The target is a HEAT repeat domain-containing protein from Streptomyces.

Target sequence: MDRPDVVLAAFERGEPRVGEAVIGLALNHDDPAAVLPMVARALESADREIRRQGVIALAHVARLHRTVDRRCLELLRRCPRGNEADDDLWSFVPHRELPPWLWRHHLRERLVDRLRRPFD

Starting minibinder sequence: SEAKSFASYLMNGIKRILKKFPGLSSSTKRKLKRLYKAFKKVEKSGDEDALIAAMMEFDDVLDEVEEEVN

The predicted pose of the binder on its target:
């Protein structure tokens, strides 16, 4: 899937495999500004599986485009920490663009690790 | 509460660094002492934003420590 308009129509029709289409869009479409609104729709879905696929799609956008938007971050905050998007946002998006709650998640573990290993 | 106890943990980490590496540069020691005071304020306030800001700086200062001791 590489067409945002097709994915949007699938959401509007309530298609059961729309989350798979969002993942395909994140992998195949070149413009993150067109992809991120469809990822947000997946992340706000009432269906747990579609939300999980939204997290996977967001991880792909972070890895491939090194970017995210405010809406996707607001929705991701509601998800359990330690998911694929948490990890790829930290790895690939400039840290200055990331919210404090994601910094807290990663930086806590990082500092514990740094204080343990090099100074023993 | 969680922020307060983690600030205490990081303060103890700074104490251990200063004790273990007395040969650190004056600049690096000064940054560590300033961070200690910043975490002490978080220990009292529980201010999560202040905690995160100080943690970001501590991460950078740890790079300086590692350069000086390795």
């Amino acid at each position: 899937m590489d067409r945002p308009d097709v994915v949007l129509a699938a959401f509007e029709r309530g298609e059961p495999r729309v989350g798979e289409a969002v993942i395909g869009l994140a992998l195949n479409h070149d413009d993150p500004a067109a992809v991120l609104p469809m990822v947000a729709r997946a992340l706000e879905s009432a269906d747990r599986e579609i939300r999980r696929q939204g997290v996977i799609a967001l991880a792909h956008v972070a890895r491939l485009h090194r970017t995210v938007d405010r809406r996707c971050l607001e929705l991701l905050r509601r998800c359990p920490r330690g998911n694929e998007a948490d990890d790829d946002l930290w790895s690939f998006v400039p840290h200055r663009e990331l919210p404090p709650w994601l910094w807290r998640h990663h930086l806590r573990e990082r500092l514990v690790d740094r204080l343990r290993r090099p100074f023993d | 509460s969680e922020a307060k106890s983690f600030a205490s943990y990081l303060m103890n980490g700074i104490k251990r660094i200063l004790k273990k590496f007395p040969g650190l540069s004056s600049s690096t020691k000064r940054k560590l002492k300033r961070l200690y005071k910043a975490f002490k304020k978080v220990e009292k306030s529980g201010d999560e934003d202040a905690l995160i800001a100080a943690m970001m700086e501590f991460d950078d200062v740890l790079d300086e420590v590692e350069e000086e001791v390795n």

Every structure and binding outcome here comes from computation, and none from measurement.

Would I regret ordering glutamate in place of binder Ala3 and arginine in place of Ile17?

Prediction: Not really; binding is about unchanged, so the starting design remains the reference, the best so far. In helix 1, position 3 still only grazes target Arg104. Arg17 trades contact with target Phe119 for packing against Leu115 and hydrogen bonds to the Arg114 and Leu115 backbone, perhaps an even exchange. (Residues numbered 100 and above are always the target's.)

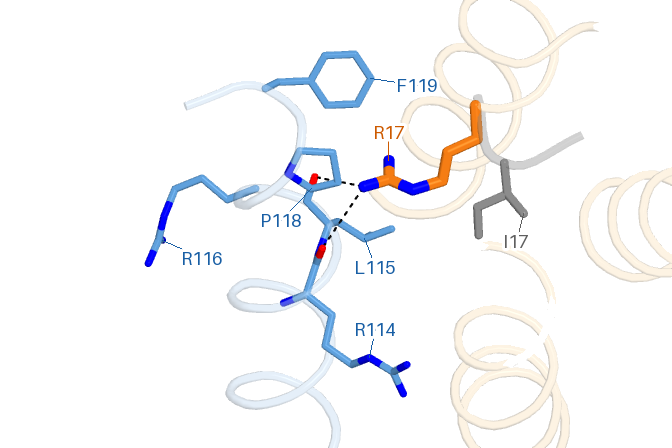
Arginine (orange) in place of Ile17 (gray), with target Arg114, Leu115 and Phe119 (blue). Each close-up shows one of several predicted models, with close polar atoms joined by dashes; a bond that most other predictions lack is treated as absent in the text.

Will the target be bound less tightly with arginine in place of Glu48 and serine in place of Leu62?

Prediction: Yes, far less tightly. In helix 3, Glu48 forms a salt bridge with Arg104, and Leu62 rests against Arg114. The mutant has no reliable placement, possibly through charge repulsion, lost hydrophobic bulk or both.

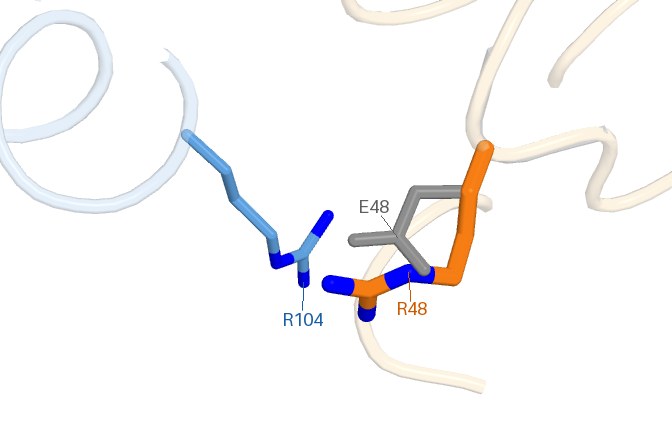
Arginine in place of Glu48, overlaid on the reference pose beside target Arg104.

Does lysine in place of Leu10, with glutamine in place of Glu48, cost us any binding?

Prediction: Yes, a great deal. Lysine puts a charge where leucine meets hydrophobic Leu111, and neutral glutamine cannot keep the Arg104 salt bridge. Either might explain why no convincing complex emerges.

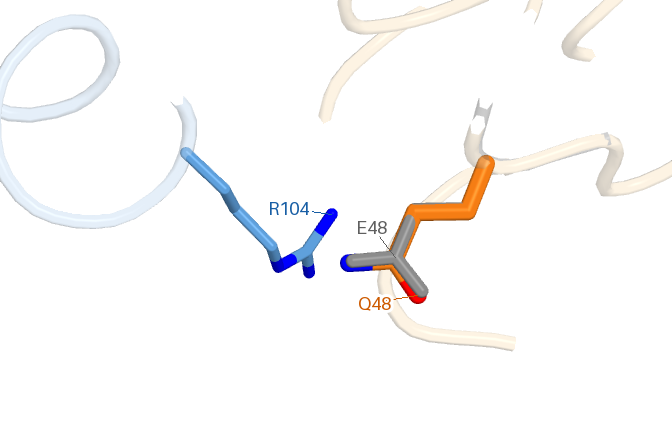
Glutamine in place of Glu48, overlaid on the reference pose beside target Arg104.

How does binding fare with lysine in place of Arg16 and serine in place of Gly23?

Prediction: It is essentially unchanged. Arg16 in helix 1 only brushes Leu115, while Lys16 makes no lasting contact, nor does either residue at loop position 23. There is probably little to lose here.

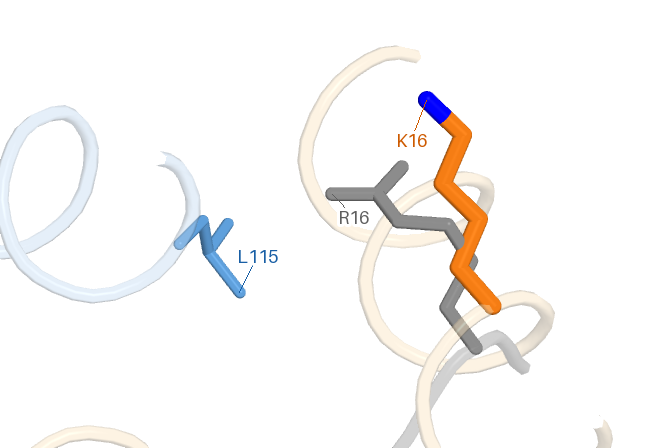
Lysine in place of Arg16, with target Leu115.

Would I regret ordering glutamine in place of Arg16 and valine in place of Ile17?

Prediction: Not really; binding stays about level. Gln16 has no stable contact, and the smaller Val17 leaves Phe119 and just skims Leu115. Isoleucine's contact with that aromatic ring seems dispensable.

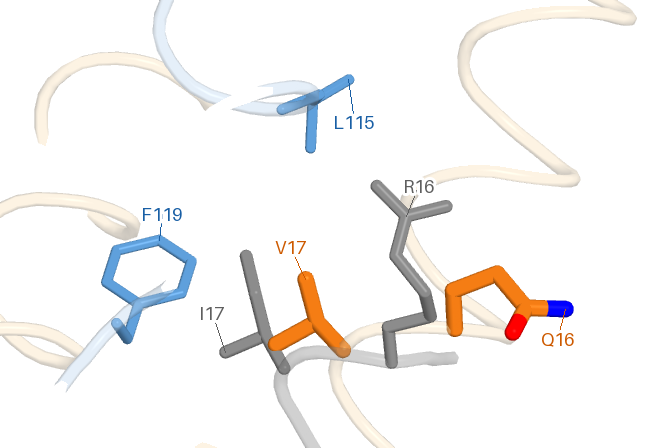
Valine in place of Ile17 and glutamine in place of Arg16, with target Leu115 and Phe119.

Will the target be held less tightly with tyrosine in place of both Ile17 and Glu48?

Prediction: No, about equally tightly. Tyr17 keeps Phe119, adds Leu115 and Pro118, and hydrogen-bonds to the Arg114 backbone, while binder Lys20 and Phe21 also reach Pro118. Tyr48 still lies against Arg104, with a hydrogen bond replacing the salt bridge, so a negative charge there appears unnecessary in this mutant.

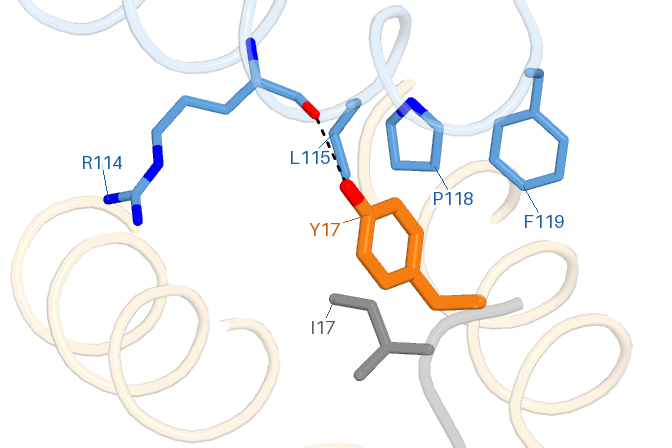
Tyrosine in place of Ile17, with target Arg114, Leu115, Pro118 and Phe119.

Is there a binding cost to tyrosine in place of Phe58 and lysine in place of Leu62?

Prediction: Yes, a large one. In the reference's helix 3, Phe58 covers Leu111 and Leu115, and Leu62 meets Arg114. The mutant cannot be placed with confidence; a hydroxyl among leucines and a positive charge beside arginine are both plausible causes.

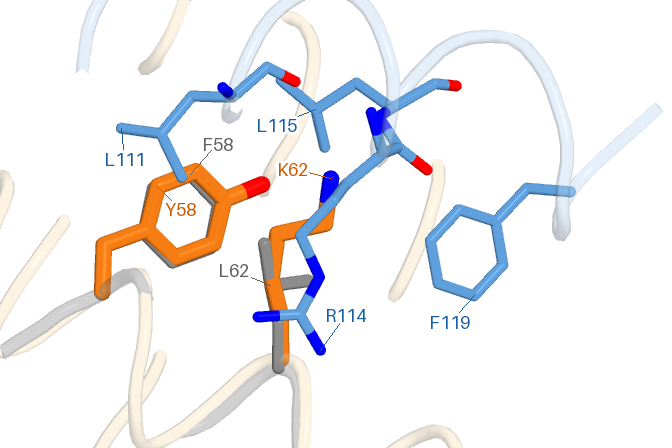
Lysine in place of Leu62 and tyrosine in place of Phe58, overlaid on the reference pose with target Leu111, Arg114 and Leu115.

What happens to binding with tyrosine in place of Ile17 and valine in place of Ile52?

Prediction: It hardly changes. Tyr17 again adds Leu115, Pro118 and the Arg114 backbone to its Phe119 contact. In helix 3, Val52 keeps isoleucine's partners, Pro100 and Arg104, and gains Trp103. The extra contacts bring no evident benefit, and neither swap is kept.

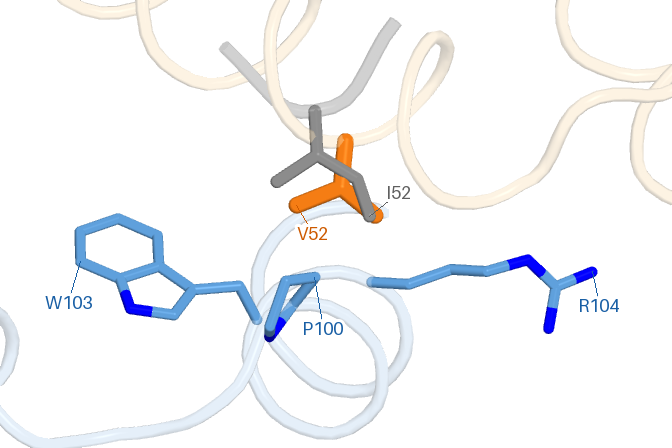
Valine in place of Ile52, with target Pro100, Trp103 and Arg104.

Would I regret ordering valine in place of Met55 and aspartate in place of Met56?

Prediction: Probably; binding gets worse. In helix 3, Met55 spans Leu107, Arg108 and Leu111, and Met56 touches Trp103 and Leu107. The mutant's position is uncertain, but valine may be too short, or aspartate too polar, for this largely greasy surface.

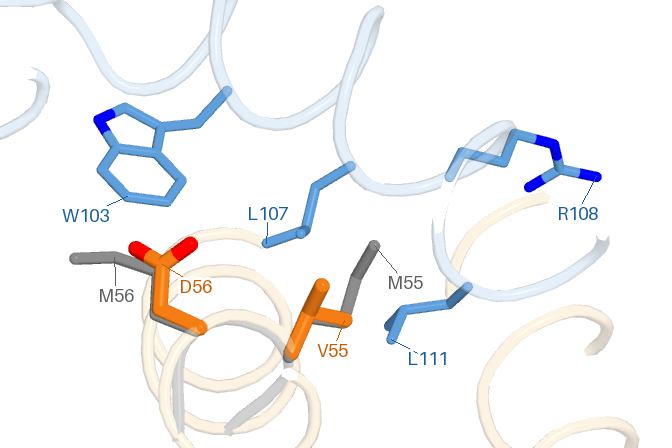
Valine in place of Met55 and aspartate in place of Met56, overlaid on the reference pose with target Trp103, Leu107, Arg108 and Leu111.

Will the target be bound less tightly with arginine in place of Lys20 and isoleucine in place of Met56?

Prediction: No, more tightly. In helix 1, Arg20 keeps lysine's Phe119 contact, adds Asp120 and hydrogen-bonds to the backbone of both. Ile56 retains Trp103 but loses Leu107. Either swap could be responsible, and both enter the new reference.

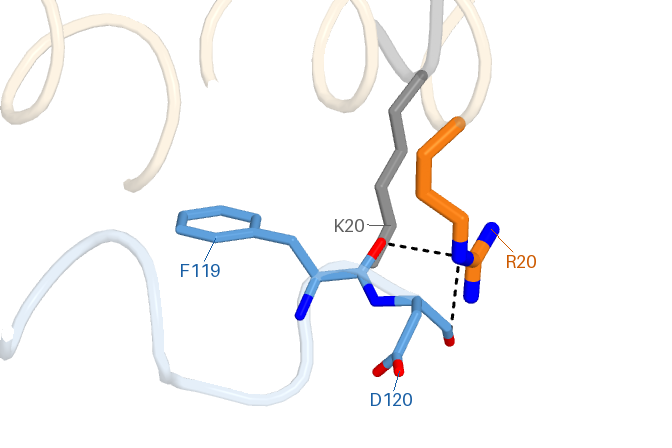
Arginine in place of Lys20, with target Phe119 and Asp120.

Does tyrosine in place of Arg20, with glutamate in place of Asp63, cost us any binding?

Prediction: Yes, the loss is large. No dependable arrangement emerges. Tyrosine may fail to reproduce arginine's hydrogen bonds to Phe119 and Asp120, or the longer glutamate may fit poorly into Asp63's salt bridge from helix 3 to Arg114.

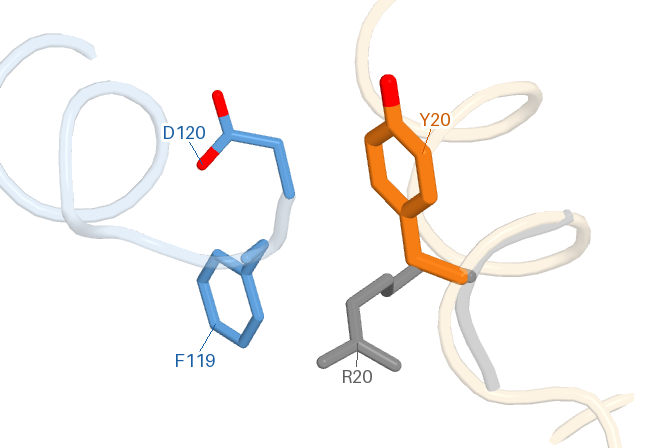
Tyrosine in place of Arg20, overlaid on the reference pose with target Phe119 and Asp120.

How would you characterise binding with tryptophan in place of Phe6 and alanine in place of Asp59?

Prediction: Severely impaired. Phe6 in helix 1 lies against Arg108 and Val112, where tryptophan may be too bulky. Alanine cannot make Asp59's salt bridges from helix 3 to Arg110 and Arg114. With the mutant's placement unresolved, both remain suspects.

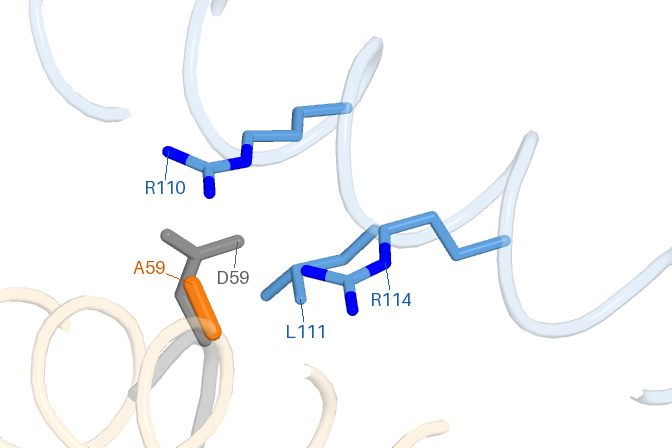
Alanine in place of Asp59, with target Arg110, Leu111 and Arg114.

Would I regret ordering arginine in place of Met55 and isoleucine in place of Leu62?

Prediction: Probably; binding gets far worse. The model finds no trustworthy complex. Arginine would bring positive charge into methionine's site among Leu107, Arg108 and Leu111, while isoleucine's different branching might disturb the fit against Arg114.

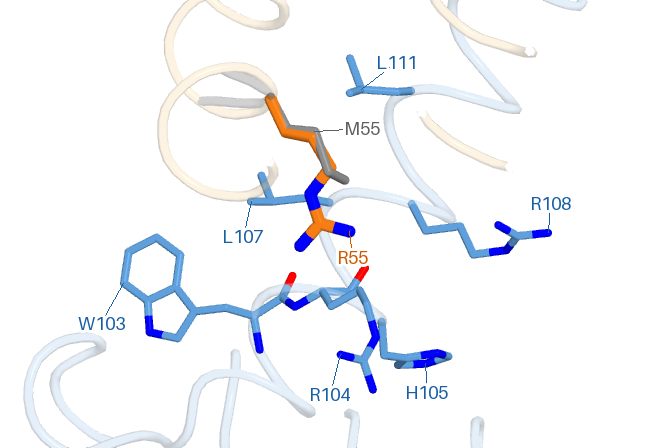
Arginine in place of Met55, overlaid on the reference pose with target Leu107, Arg108 and Leu111.

Will the target be held less tightly with phenylalanine in place of Gly13 and leucine in place of Asp63?

Prediction: Yes, far less tightly. Gly13 in helix 1 scarcely reaches Leu115, whereas Phe13 presses against Leu111 and Leu115, and the binder sits differently. Leu63 loses the Arg114 salt bridge and only grazes Arg110. Added bulk or lost charge could drive the shift.

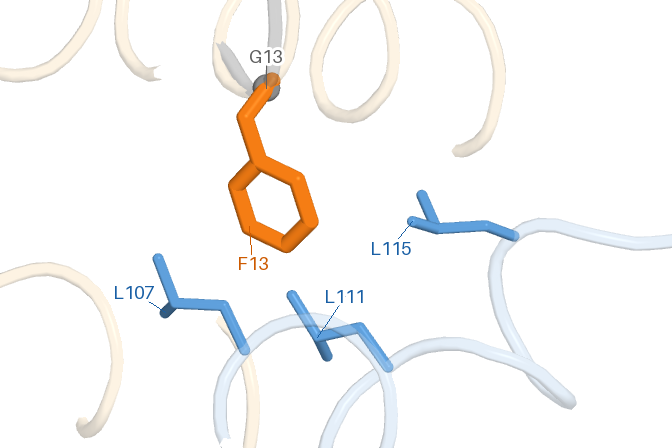
Phenylalanine in place of Gly13, with the reference binder overlaid on the new pose beside target Leu107, Leu111 and Leu115.

Is there a binding cost to lysine in place of Arg20 and leucine in place of Ile52?

Prediction: No, binding gains greatly, and this mutant becomes the reference. The restored Lys20 gives up Phe119 and Asp120 and merely brushes Pro118. Ile52 touches only Pro100 in the outgoing reference, whereas Leu52 also meets Trp103 and Arg104. Leucine's shape may suit this patch, but valine reaches the same residues without a gain, so contacts alone do not explain the result.

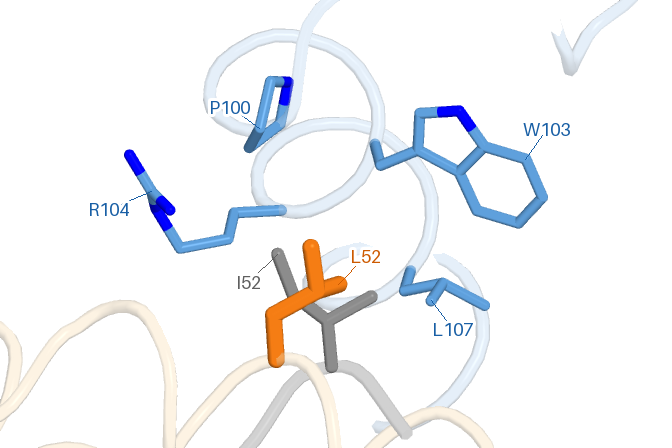
Leucine in place of Ile52, with target Pro100, Trp103, Arg104 and Leu107.

What happens to binding with proline in place of Leu10 and glutamate in place of Leu52?

Prediction: It is greatly impaired. The mutant has no clear docking position. Proline could disrupt helix 1 and its Leu111 contact, while glutamate puts a charge where leucine nestles against Pro100, Trp103 and Arg104.

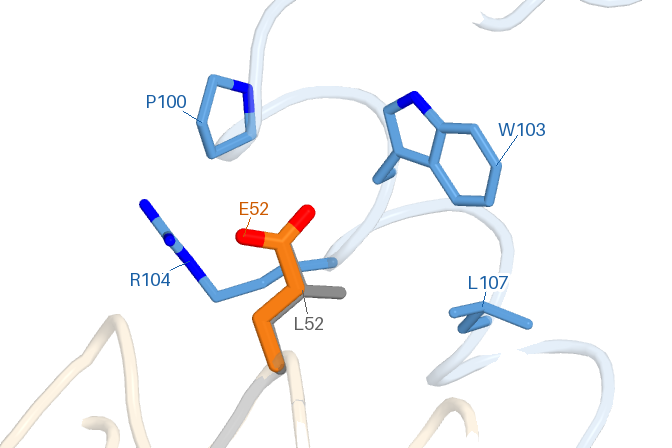
Glutamate in place of Leu52, overlaid on the reference pose with target Pro100, Trp103 and Arg104.

The best design carries leucine in place of Ile52 and isoleucine in place of Met56, and is predicted to bind far better than the start.

Final sequence: SEAKSFASYLMNGIKRILKKFPGLSSSTKRKLKRLYKAFKKVEKSGDEDALLAAMIEFDDVLDEVEEEVN

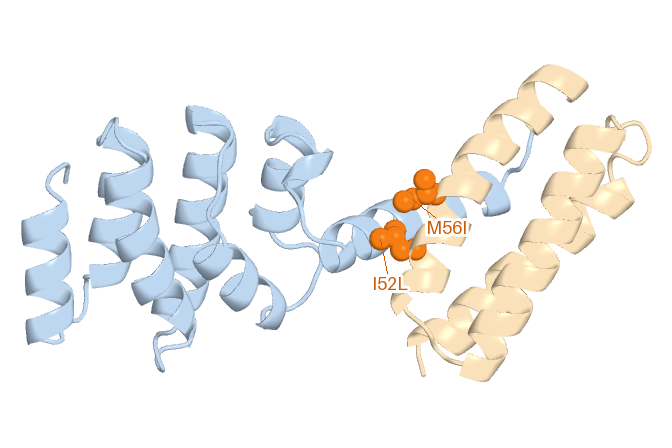
The final complex, with the target pale blue, the binder pale orange, and binder Leu52 and Ile56 as orange spheres.

The predictions favor a hydrophobic binder face: Leu52 and Ile56 around target Trp103, and Phe6, Tyr9, Leu10, Met55 and Phe58 along the strip formed by Leu107, Leu111, Val112 and Leu115. They also favor keeping Leu62 against Arg114, and the acidic Asp59, Asp63 and Glu66 toward the Arg110 and Arg114 pair. Glutamate or tyrosine at position 48 can partner Arg104, and position 17 tolerates varied side chains.

Because the swaps come in pairs, individual blame is uncertain, but the predictions argue against charges on the hydrophobic face, proline within helix 1, extra bulk at positions 6 and 13, and replacing Asp59, Leu62 or Asp63.